Shaping a Minibinder for a Polaromonas DUF2384 Protein

The starting design was a 71-residue helical minibinder set against a DUF2384 domain-containing protein from an unclassified Polaromonas. All structures and binding effects described here came from calculation rather than experiment.

Target sequence: MGTSIEPVTPAPDEKKAGLAGDRDFAAVRAGCQATGGAVRESDLAGWLEKRQRGDAVSLAKLIISGNIFGFEWQGNFWVPMFQFDFRDLSIRQAPRMVRAELEGVFDGWALAVWFVQPCVWLNGRSPLHLLEADLPAVLEAARSERLVATGWTGKPGASFATALRGRSHHAPAASAEAAGPGTGE

Starting design: SSKSNKELADLIREVLREVLDEISKKNKELEEFSKSKSRRKQFVSFMKSFLKREGKEDKESVRKIIKEIFS

Modelled complex:
């Protein structure tokens, strides 16, 4: 069983409940599949170069400006491709707008998970699924996440219906209670 | 035909405003990057992957590439 066969981890074959990180990565990749997947930066840089649309330097600039996001997994940087138009590899506006609403709320990993997972603000649909069909709803979901993440500061005018919906058991009390630890970061 | 002095001055003023807005936007983006732990973490993770596959892990190579990105 040499690494020469396939050094790629057999993560798809490891169906262990204790590997939450591996399950989350698989879920992100699966959730992105219909929109081009999540790919390593090396593959994306190569595609950009082949189409004369950019390279690794231009990708770095997009990360710096916040125009795209990605996450690290097992030594690679992965980029969800729903951020690009497949026809010309230009940056799509809808994902960029939603990401901008979540600036400071999620890191790249948490943001990727948020896009592909069922969202309570969207009746159990994922934000990614609704990006084209109902961008206003996705933007409102993002604003609701920001309000929850900044804590329950008591500004009920932001979303009165959210405050009333018995969200007590869902509210991420740990993240809301931890909203203040930005002091040490 | 050629522009009047007033038309040319108006064009220059408009272009100057556009250029100054662009510079201000770039400075704002760099400030936002500097303040964002998430963007800095993503940049570092990206650069690790990129520099390793390029075999450019010495300090001088890293400096040159980062300067190019920010230029």
């Amino acid at each position: 069983m040499g690494t020469s066969i396939e050094p790629v981890t057999p993560a798809p074959d490891e169906k262990k409940a204790g590997l939450a990180g591996d399950r989350d990565f698989a879920a992100v990749r699966a959730g992105c599949q219909a929109t081009g997947g999540a790919v390593r930066e090396s593959d994306l840089a190569g595609w950009l170069e082949k189409r004369q649309r950019g390279d690794a330097v231009s990708l770095a600039k997009l990360i710096i400006s916040g125009n795209i996001f990605g996450f690290e997994w097992q030594g690679n940087f992965w980029v969800p491709m729903f951020q690009f138009d497949f026809r010309d590899l230009s940056i799509r506006q809808a994902p960029r707008m939603v990401r901008a609403e979540l600036e400071g709320v999620f890191d790249g990993w948490a943001l990727a998970v948020w896009f592909v997972q069922p969202c309570v603000w969207l009746n159990g649909r994922s934000p990614l699924h609704l990006l084209e069909a109902d961008l206003p709803a996705v933007l409102e979901a993002a604003r609701s996440e920001r309000l929850v993440a900044t804590g329950w500061t008591g500004k009920p005018g932001a979303s009165f219906a959210t405050a009333l919906r018995g969200r007590s058991h869902h509210a991420p009390a740990a993240s809301a209670e931890a909203a203040g630890p930005g002091t040490g970061e | 035909s050629s522009k009047s002095n007033k038309e040319l001055a108006d064009l220059i003023r408009e272009v100057l405003r556009e250029v100054l807005d662009e510079i201000s936007k770039k400075n704002k983006e760099l400030e936002e990057f500097s303040k964002s732990k998430s963007r800095r973490k993503q940049f570092v993770s990206f650069m690790k992957s990129f520099l390793k596959r390029e075999g450019k892990e010495d300090k001088e190579s890293v400096r040159k590439i980062i300067k190019e990105i920010f230029s």

The binder's third helix supplied most of the interface. Its Phe46 lay in a largely nonpolar patch around target Leu59, Ala60, Ile63 and Phe77, while its Arg39, Lys48 and Arg53 formed salt bridges with target Glu103, Glu72 and Glu41, respectively. Binder Phe33, Phe43 and Phe70 gathered around target Ile64. Each design was made from, and compared with, the best binder so far, called the parent sequence.

The first design changed Glu29 to His, Ser38 to Tyr, Ser49 to His and Ile69 to Leu. Ser49 had hydrogen-bonded to target Glu41, Ser38 had touched target Asp107, and Ile69 had rested on target Val57 and Ala60. Predicted affinity was lower. Tyr38 and His49 reached more of the target, but His49 traded the Glu41 hydrogen bond for bonds to target Glu72 and Gly75. The broader contact may not have repaid that loss.

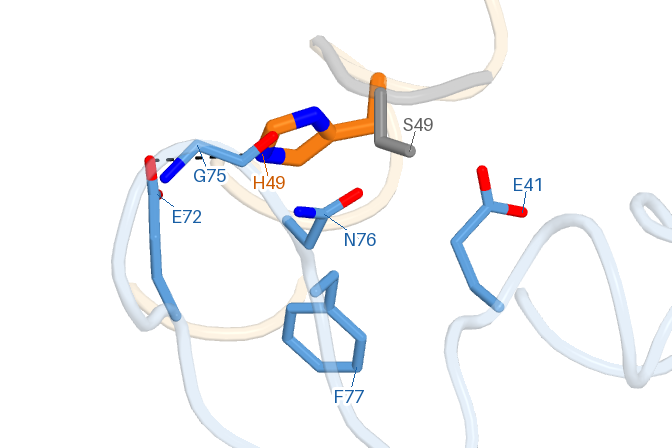
Ser49 to His near target Glu41, Glu72 and Gly75, with the old side chain gray, the new one orange and target residues blue. Dashes in these pictures mark polar contacts in a single prediction; the text follows the consensus of the predictions, so the two can differ.

The second design combined Leu30 to Ala, Phe33 to Met, Phe46 to Leu and Phe70 to Val. Phe46 had occupied the nonpolar patch, and the others had met target Ile64, Leu30 only faintly. These mutations were predicted to diminish binding. Leu46 no longer reached target Ala56 or Ile63, although Met33 and Val70 still touched Ile64. Shrinking so many nonpolar side chains together may have loosened the packing.

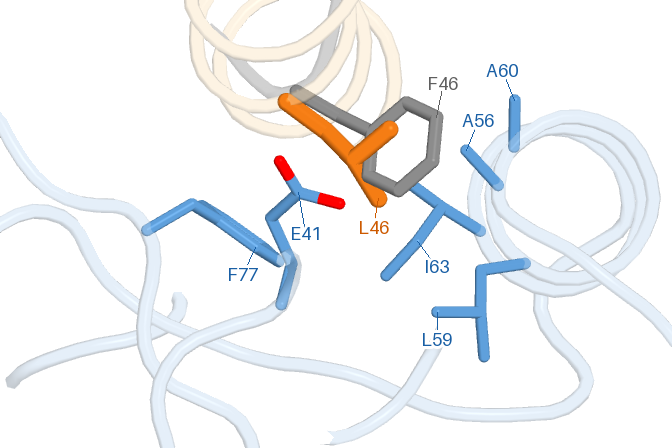
Phe46 to Leu among target Leu59, Ala60, Ile63 and Phe77.

Phe46 to Leu was next joined by Asp58 to Ser, Glu60 to Lys and Phe70 to Leu. Binder positions 58 and 60 had made no lasting target contact. Predicted affinity was essentially unchanged, and the parent sequence was kept. Leu46 held target Leu59, Ala60 and Phe77, and Leu70 held Ile64, suggesting that neither position required an aromatic ring.

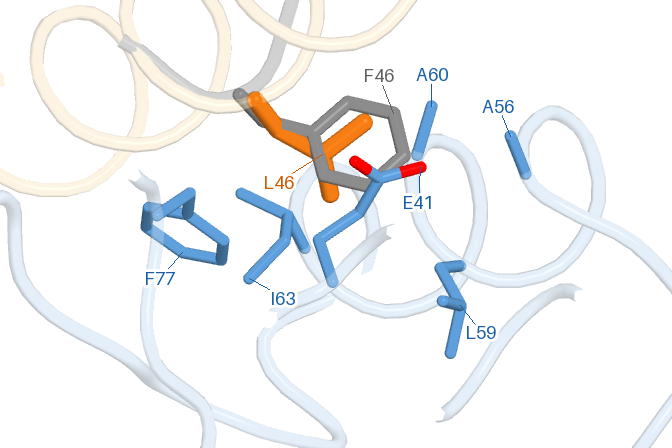
Phe46 to Leu beside target Ala56, Leu59, Ala60 and Phe77.

The fourth design changed Phe46 to Arg, Lys48 to Tyr and Glu68 to Asp. Lys48 had paired with target Glu72, while Glu68 had grazed target Val57 and Lys61. Predicted affinity was far lower, and no reliable binding arrangement emerged. Placing a charge in the nonpolar patch while removing a salt bridge was a plausible cause.

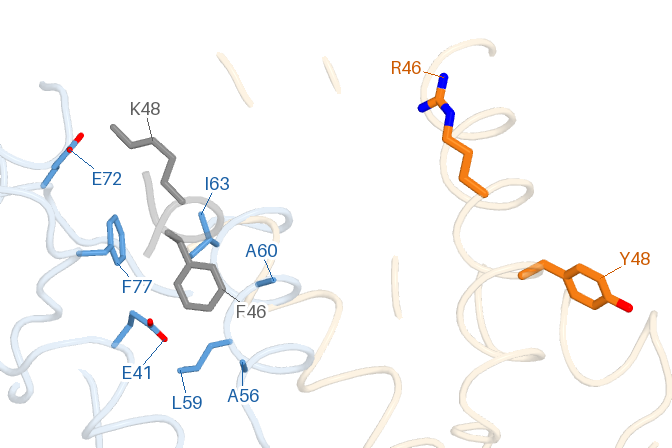
Phe46 to Arg and Lys48 to Tyr, laid onto the earlier design's pose, near target Leu59, Glu72 and Phe77.

Another design carried Phe33 to Asn, Lys37 to Met and Glu68 to His. Of the old residues, only Phe33 had pressed against the target, at Ile64. The combination was predicted to diminish binding. His68 settled on target Val57 and Met37 found no partner, while Asn33 scarcely reached Ile64. A small polar amide probably covered that isoleucine poorly.

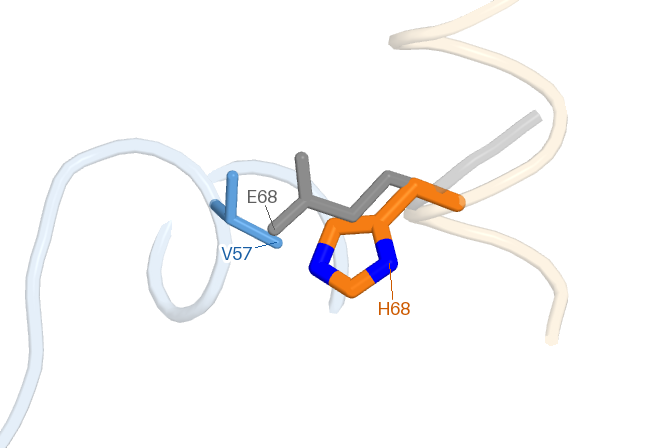
Glu68 to His beside target Val57.

The sixth design changed Ser36 to Val, Arg39 to Lys, Glu68 to Gly and Ile69 to Thr. Besides its salt bridge, Arg39 had hydrogen-bonded to the backbone of target Ile64 and Ser65. Predicted affinity was lower. Val36 touched target Glu103, but Lys39 lost the bridge and the hydrogen bonds while remaining near the positive target Arg99. Lysine's single amino group apparently could not replace arginine's broad guanidinium group.

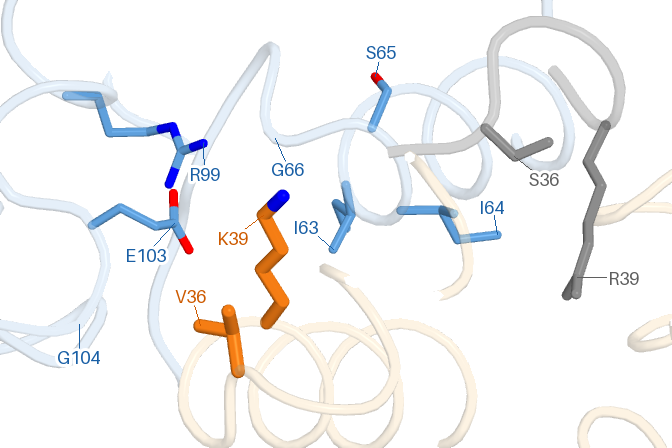
Arg39 to Lys and Ser36 to Val near target Ile64, Arg99 and Glu103, with the old binder laid onto the new pose.

The seventh design combined Glu29 to Thr, Phe46 to Leu and Phe70 to Leu. Glu29 had only brushed target Ile64 and Ser65, while the phenylalanines had covered the nonpolar patch and Ile64. The set was predicted to boost binding and became the parent sequence. Thr29 nestled against Ile64 and Ser65, and both leucines behaved as in the third design. That comparison suggested that compact, uncharged threonine suited this surface, although the earlier mutations at 58 and 60 could have masked a benefit from the leucines.

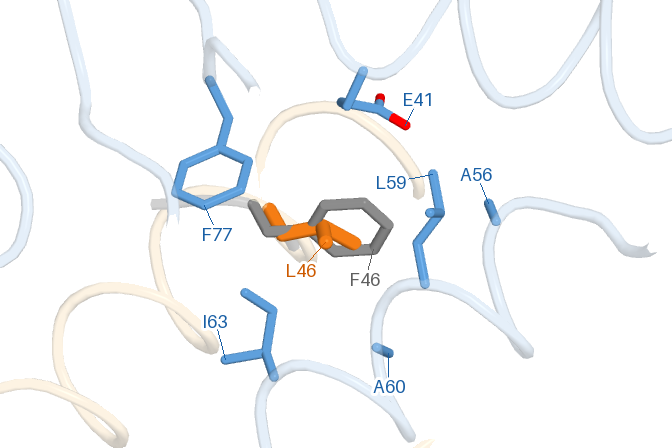
Phe46 to Leu with target Glu41, Leu59, Ala60 and Phe77.

The following design changed Phe33 to Gly, Arg39 to Pro and Gln42 to Arg. Gln42 had lain against target Phe69 and Phe77 and hydrogen-bonded to the backbone of target Gly70. Predicted affinity was much lower, with no dependable pose. Glycine offered Ile64 no side chain, and proline could neither make Arg39's bonds nor sit comfortably within a helix, so several faults may have combined.

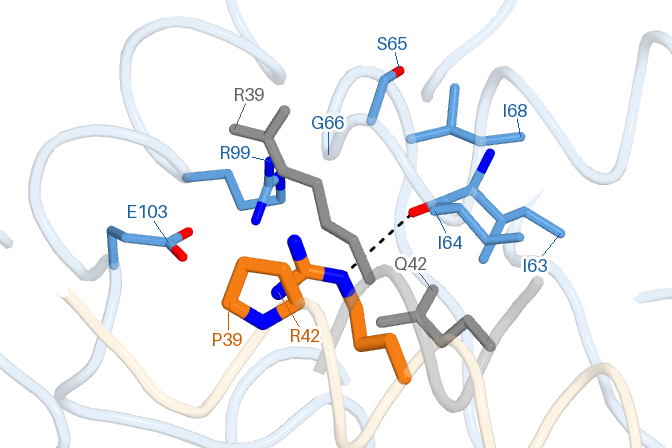
Gln42 to Arg and Arg39 to Pro near target Ile63, Ile64, Arg99 and Glu103.

The ninth design carried Phe33 to Met, Ser36 to Gln, Arg39 to Gln and Leu46 to Asn. Ser36 and Arg39 had both bonded to target Glu103, and Leu46 had sat in the nonpolar patch. The mutations were predicted to diminish binding sharply, and the binder could not be placed with confidence. Glutamine lacked the charge for a salt bridge, and asparagine was probably costly to bury.

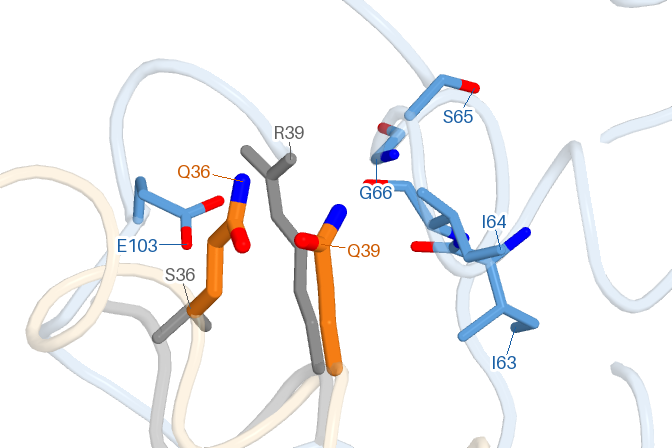
Arg39 to Gln and Ser36 to Gln, laid onto the earlier design's pose, near target Ile64, Ser65 and Glu103.

Next came Phe33 to Leu, Gln42 to Tyr, Leu46 to Gln and Arg53 to Lys. Gln42 and Leu46 had shared target Phe77, and Arg53 had paired with target Glu41. Predicted affinity was far lower, and the pose was uncertain. A polar residue again occupied position 46, and tyrosine may have been too bulky for the space beside target Gly70.

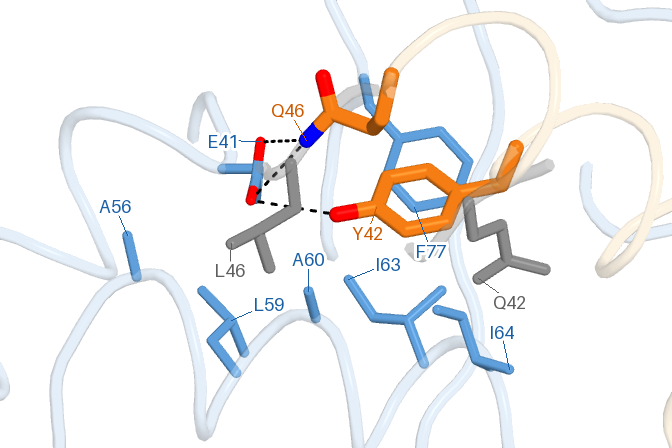
Gln42 to Tyr and Leu46 to Gln near target Leu59, Ala60, Ile63 and Phe77.

The eleventh design changed Phe33 to Ile, Ser36 to His, Leu46 to Ile and Ser49 to Asn. The serines had hydrogen-bonded to target Glu103 and Glu41, respectively. Predicted affinity was markedly lower. Both hydrogen bonds vanished, and binder Thr29 lost its contacts. The isoleucines kept their predecessors' partners, so the contacts pointed more toward these other losses, without singling out a mutation.

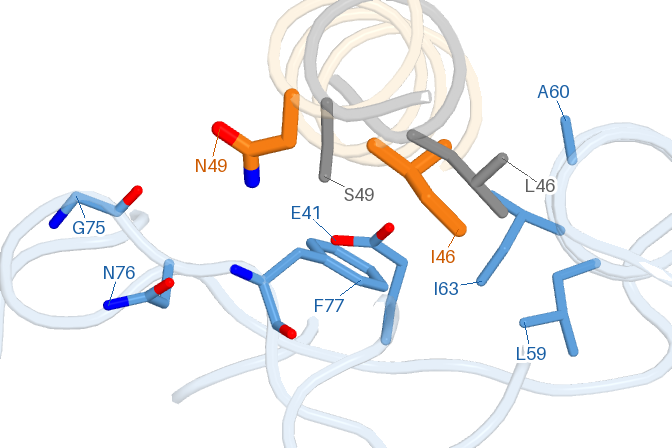
Leu46 to Ile and Ser49 to Asn near target Glu41, Leu59, Ala60 and Phe77.

The twelfth design combined Phe33 to Tyr, Lys37 to Tyr, Ser49 to Glu and Ile69 to Trp. Ser49 had bonded to target Glu41, and Ile69 had lain on target Val57 and Ala60. The set was predicted to diminish binding greatly and gave no trustworthy pose. Glu49 may have repelled Glu41, and tryptophan may have crowded the target helix.

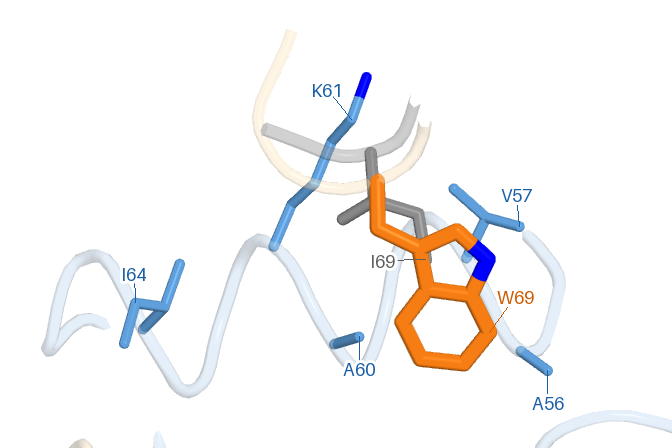
Ile69 to Trp near target Val57, Ala60, Lys61 and Ile64.

Leu30 to Ile, Arg39 to His and Arg53 to Lys followed. Leu30 had skimmed target Ile64, and the arginines had bridged to target Glu103 and Glu41. Predicted affinity was much lower. His39 hydrogen-bonded to target Arg99 and Lys53 still touched target Ser42, but both salt bridges were gone, as were Thr29's contacts. Arginine's reach and charge seemed hard to replace.

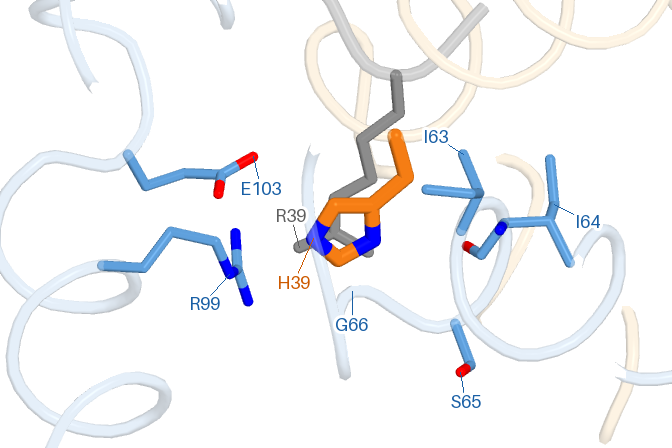
Arg39 to His among target Ile64, Gly66, Arg99 and Glu103.

The fourteenth design changed Lys48 to Arg, Phe50 to Tyr, Ile65 to Val and Ile69 to Ala. Lys48 had paired with target Glu72, Phe50 had touched target Ala56 and Val57, and Ile69 had covered Val57 and Ala60. Predicted affinity was higher, making this the parent sequence. Arg48 kept the salt bridge and added a hydrogen bond to the backbone of target Gly75. Tyr50 retained Ala56, Val65 and Ala69 made only glancing contact, and binder Glu68 now lay on Val57. The added bond was a plausible contributor, but no mutation was tested alone.

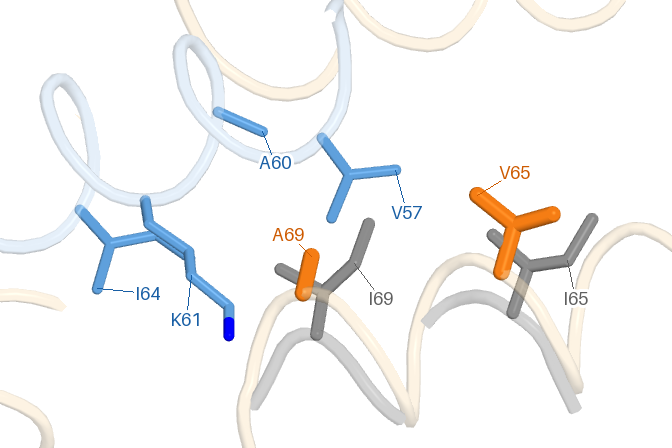
Ile69 to Ala and Ile65 to Val near target Val57, Ala60, Lys61 and Ile64.

The fifteenth design carried Phe33 to Ala, Ser36 to Gly, Phe43 to Tyr and Ser49 to Asp. Both phenylalanines had touched target Ile64, and Ser49 had bonded to target Glu41. The mutations were predicted to diminish binding severely. Tyr43 kept its partners, but Ala33 hardly reached Ile64 and Thr29 lost contact. Asp49 bonded to the backbone of target Phe77 yet brought its negative charge close to Glu41, probably adding repulsion to the weakened packing.

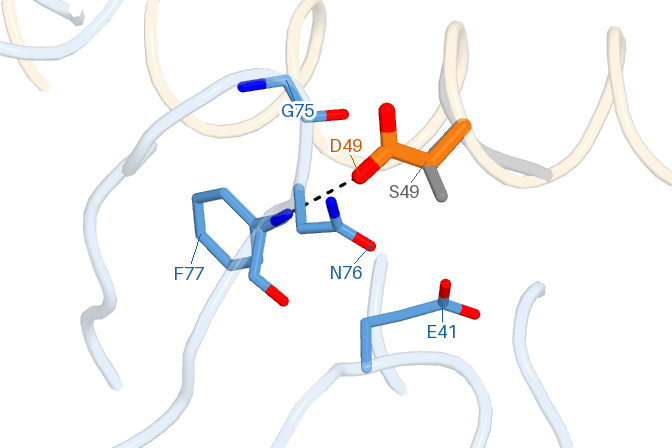
Ser49 to Asp near target Glu41, Asn76 and Phe77, with the old binder laid onto the new pose.

The best design overall was the fourteenth, with a confidently modelled interface and far higher predicted affinity than the start. It carried Glu29 to Thr, Phe46 to Leu, Lys48 to Arg, Phe50 to Tyr, Ile65 to Val, Ile69 to Ala and Phe70 to Leu.

Final design: SSKSNKELADLIREVLREVLDEISKKNKTLEEFSKSKSRRKQFVSLMRSYLKREGKEDKESVRKVIKEALS

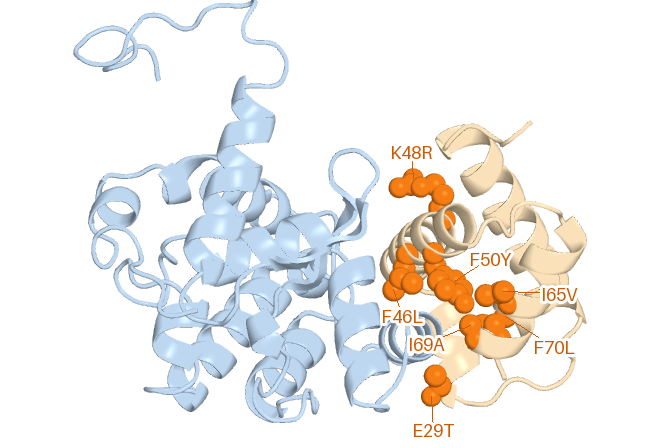
The final complex, with the target pale blue, the binder pale orange and side chains that differ from the start as orange spheres.

The predictions favored a nonpolar center edged by polar bonds. Binder position 46 suited leucine or phenylalanine against target Leu59, Ala60 and Phe77, while Thr29, Phe33, Phe43 and Leu70 surrounded target Ile64. Arginines at binder positions 39, 48 and 53 met target Glu103, Glu72 and Glu41. Binder Gln42 bonded to the target's Gly70 backbone, Ser45 to Glu72 and Ser49 to Glu41, and position 69 could be as small as alanine.

The predictions disfavored polar or charged residues at 46, acidic or larger residues at 49, and replacements for Phe33, Arg39, Gln42 or Arg53. Because mutations always came in groups, these preferences remained inferences from recurring patterns.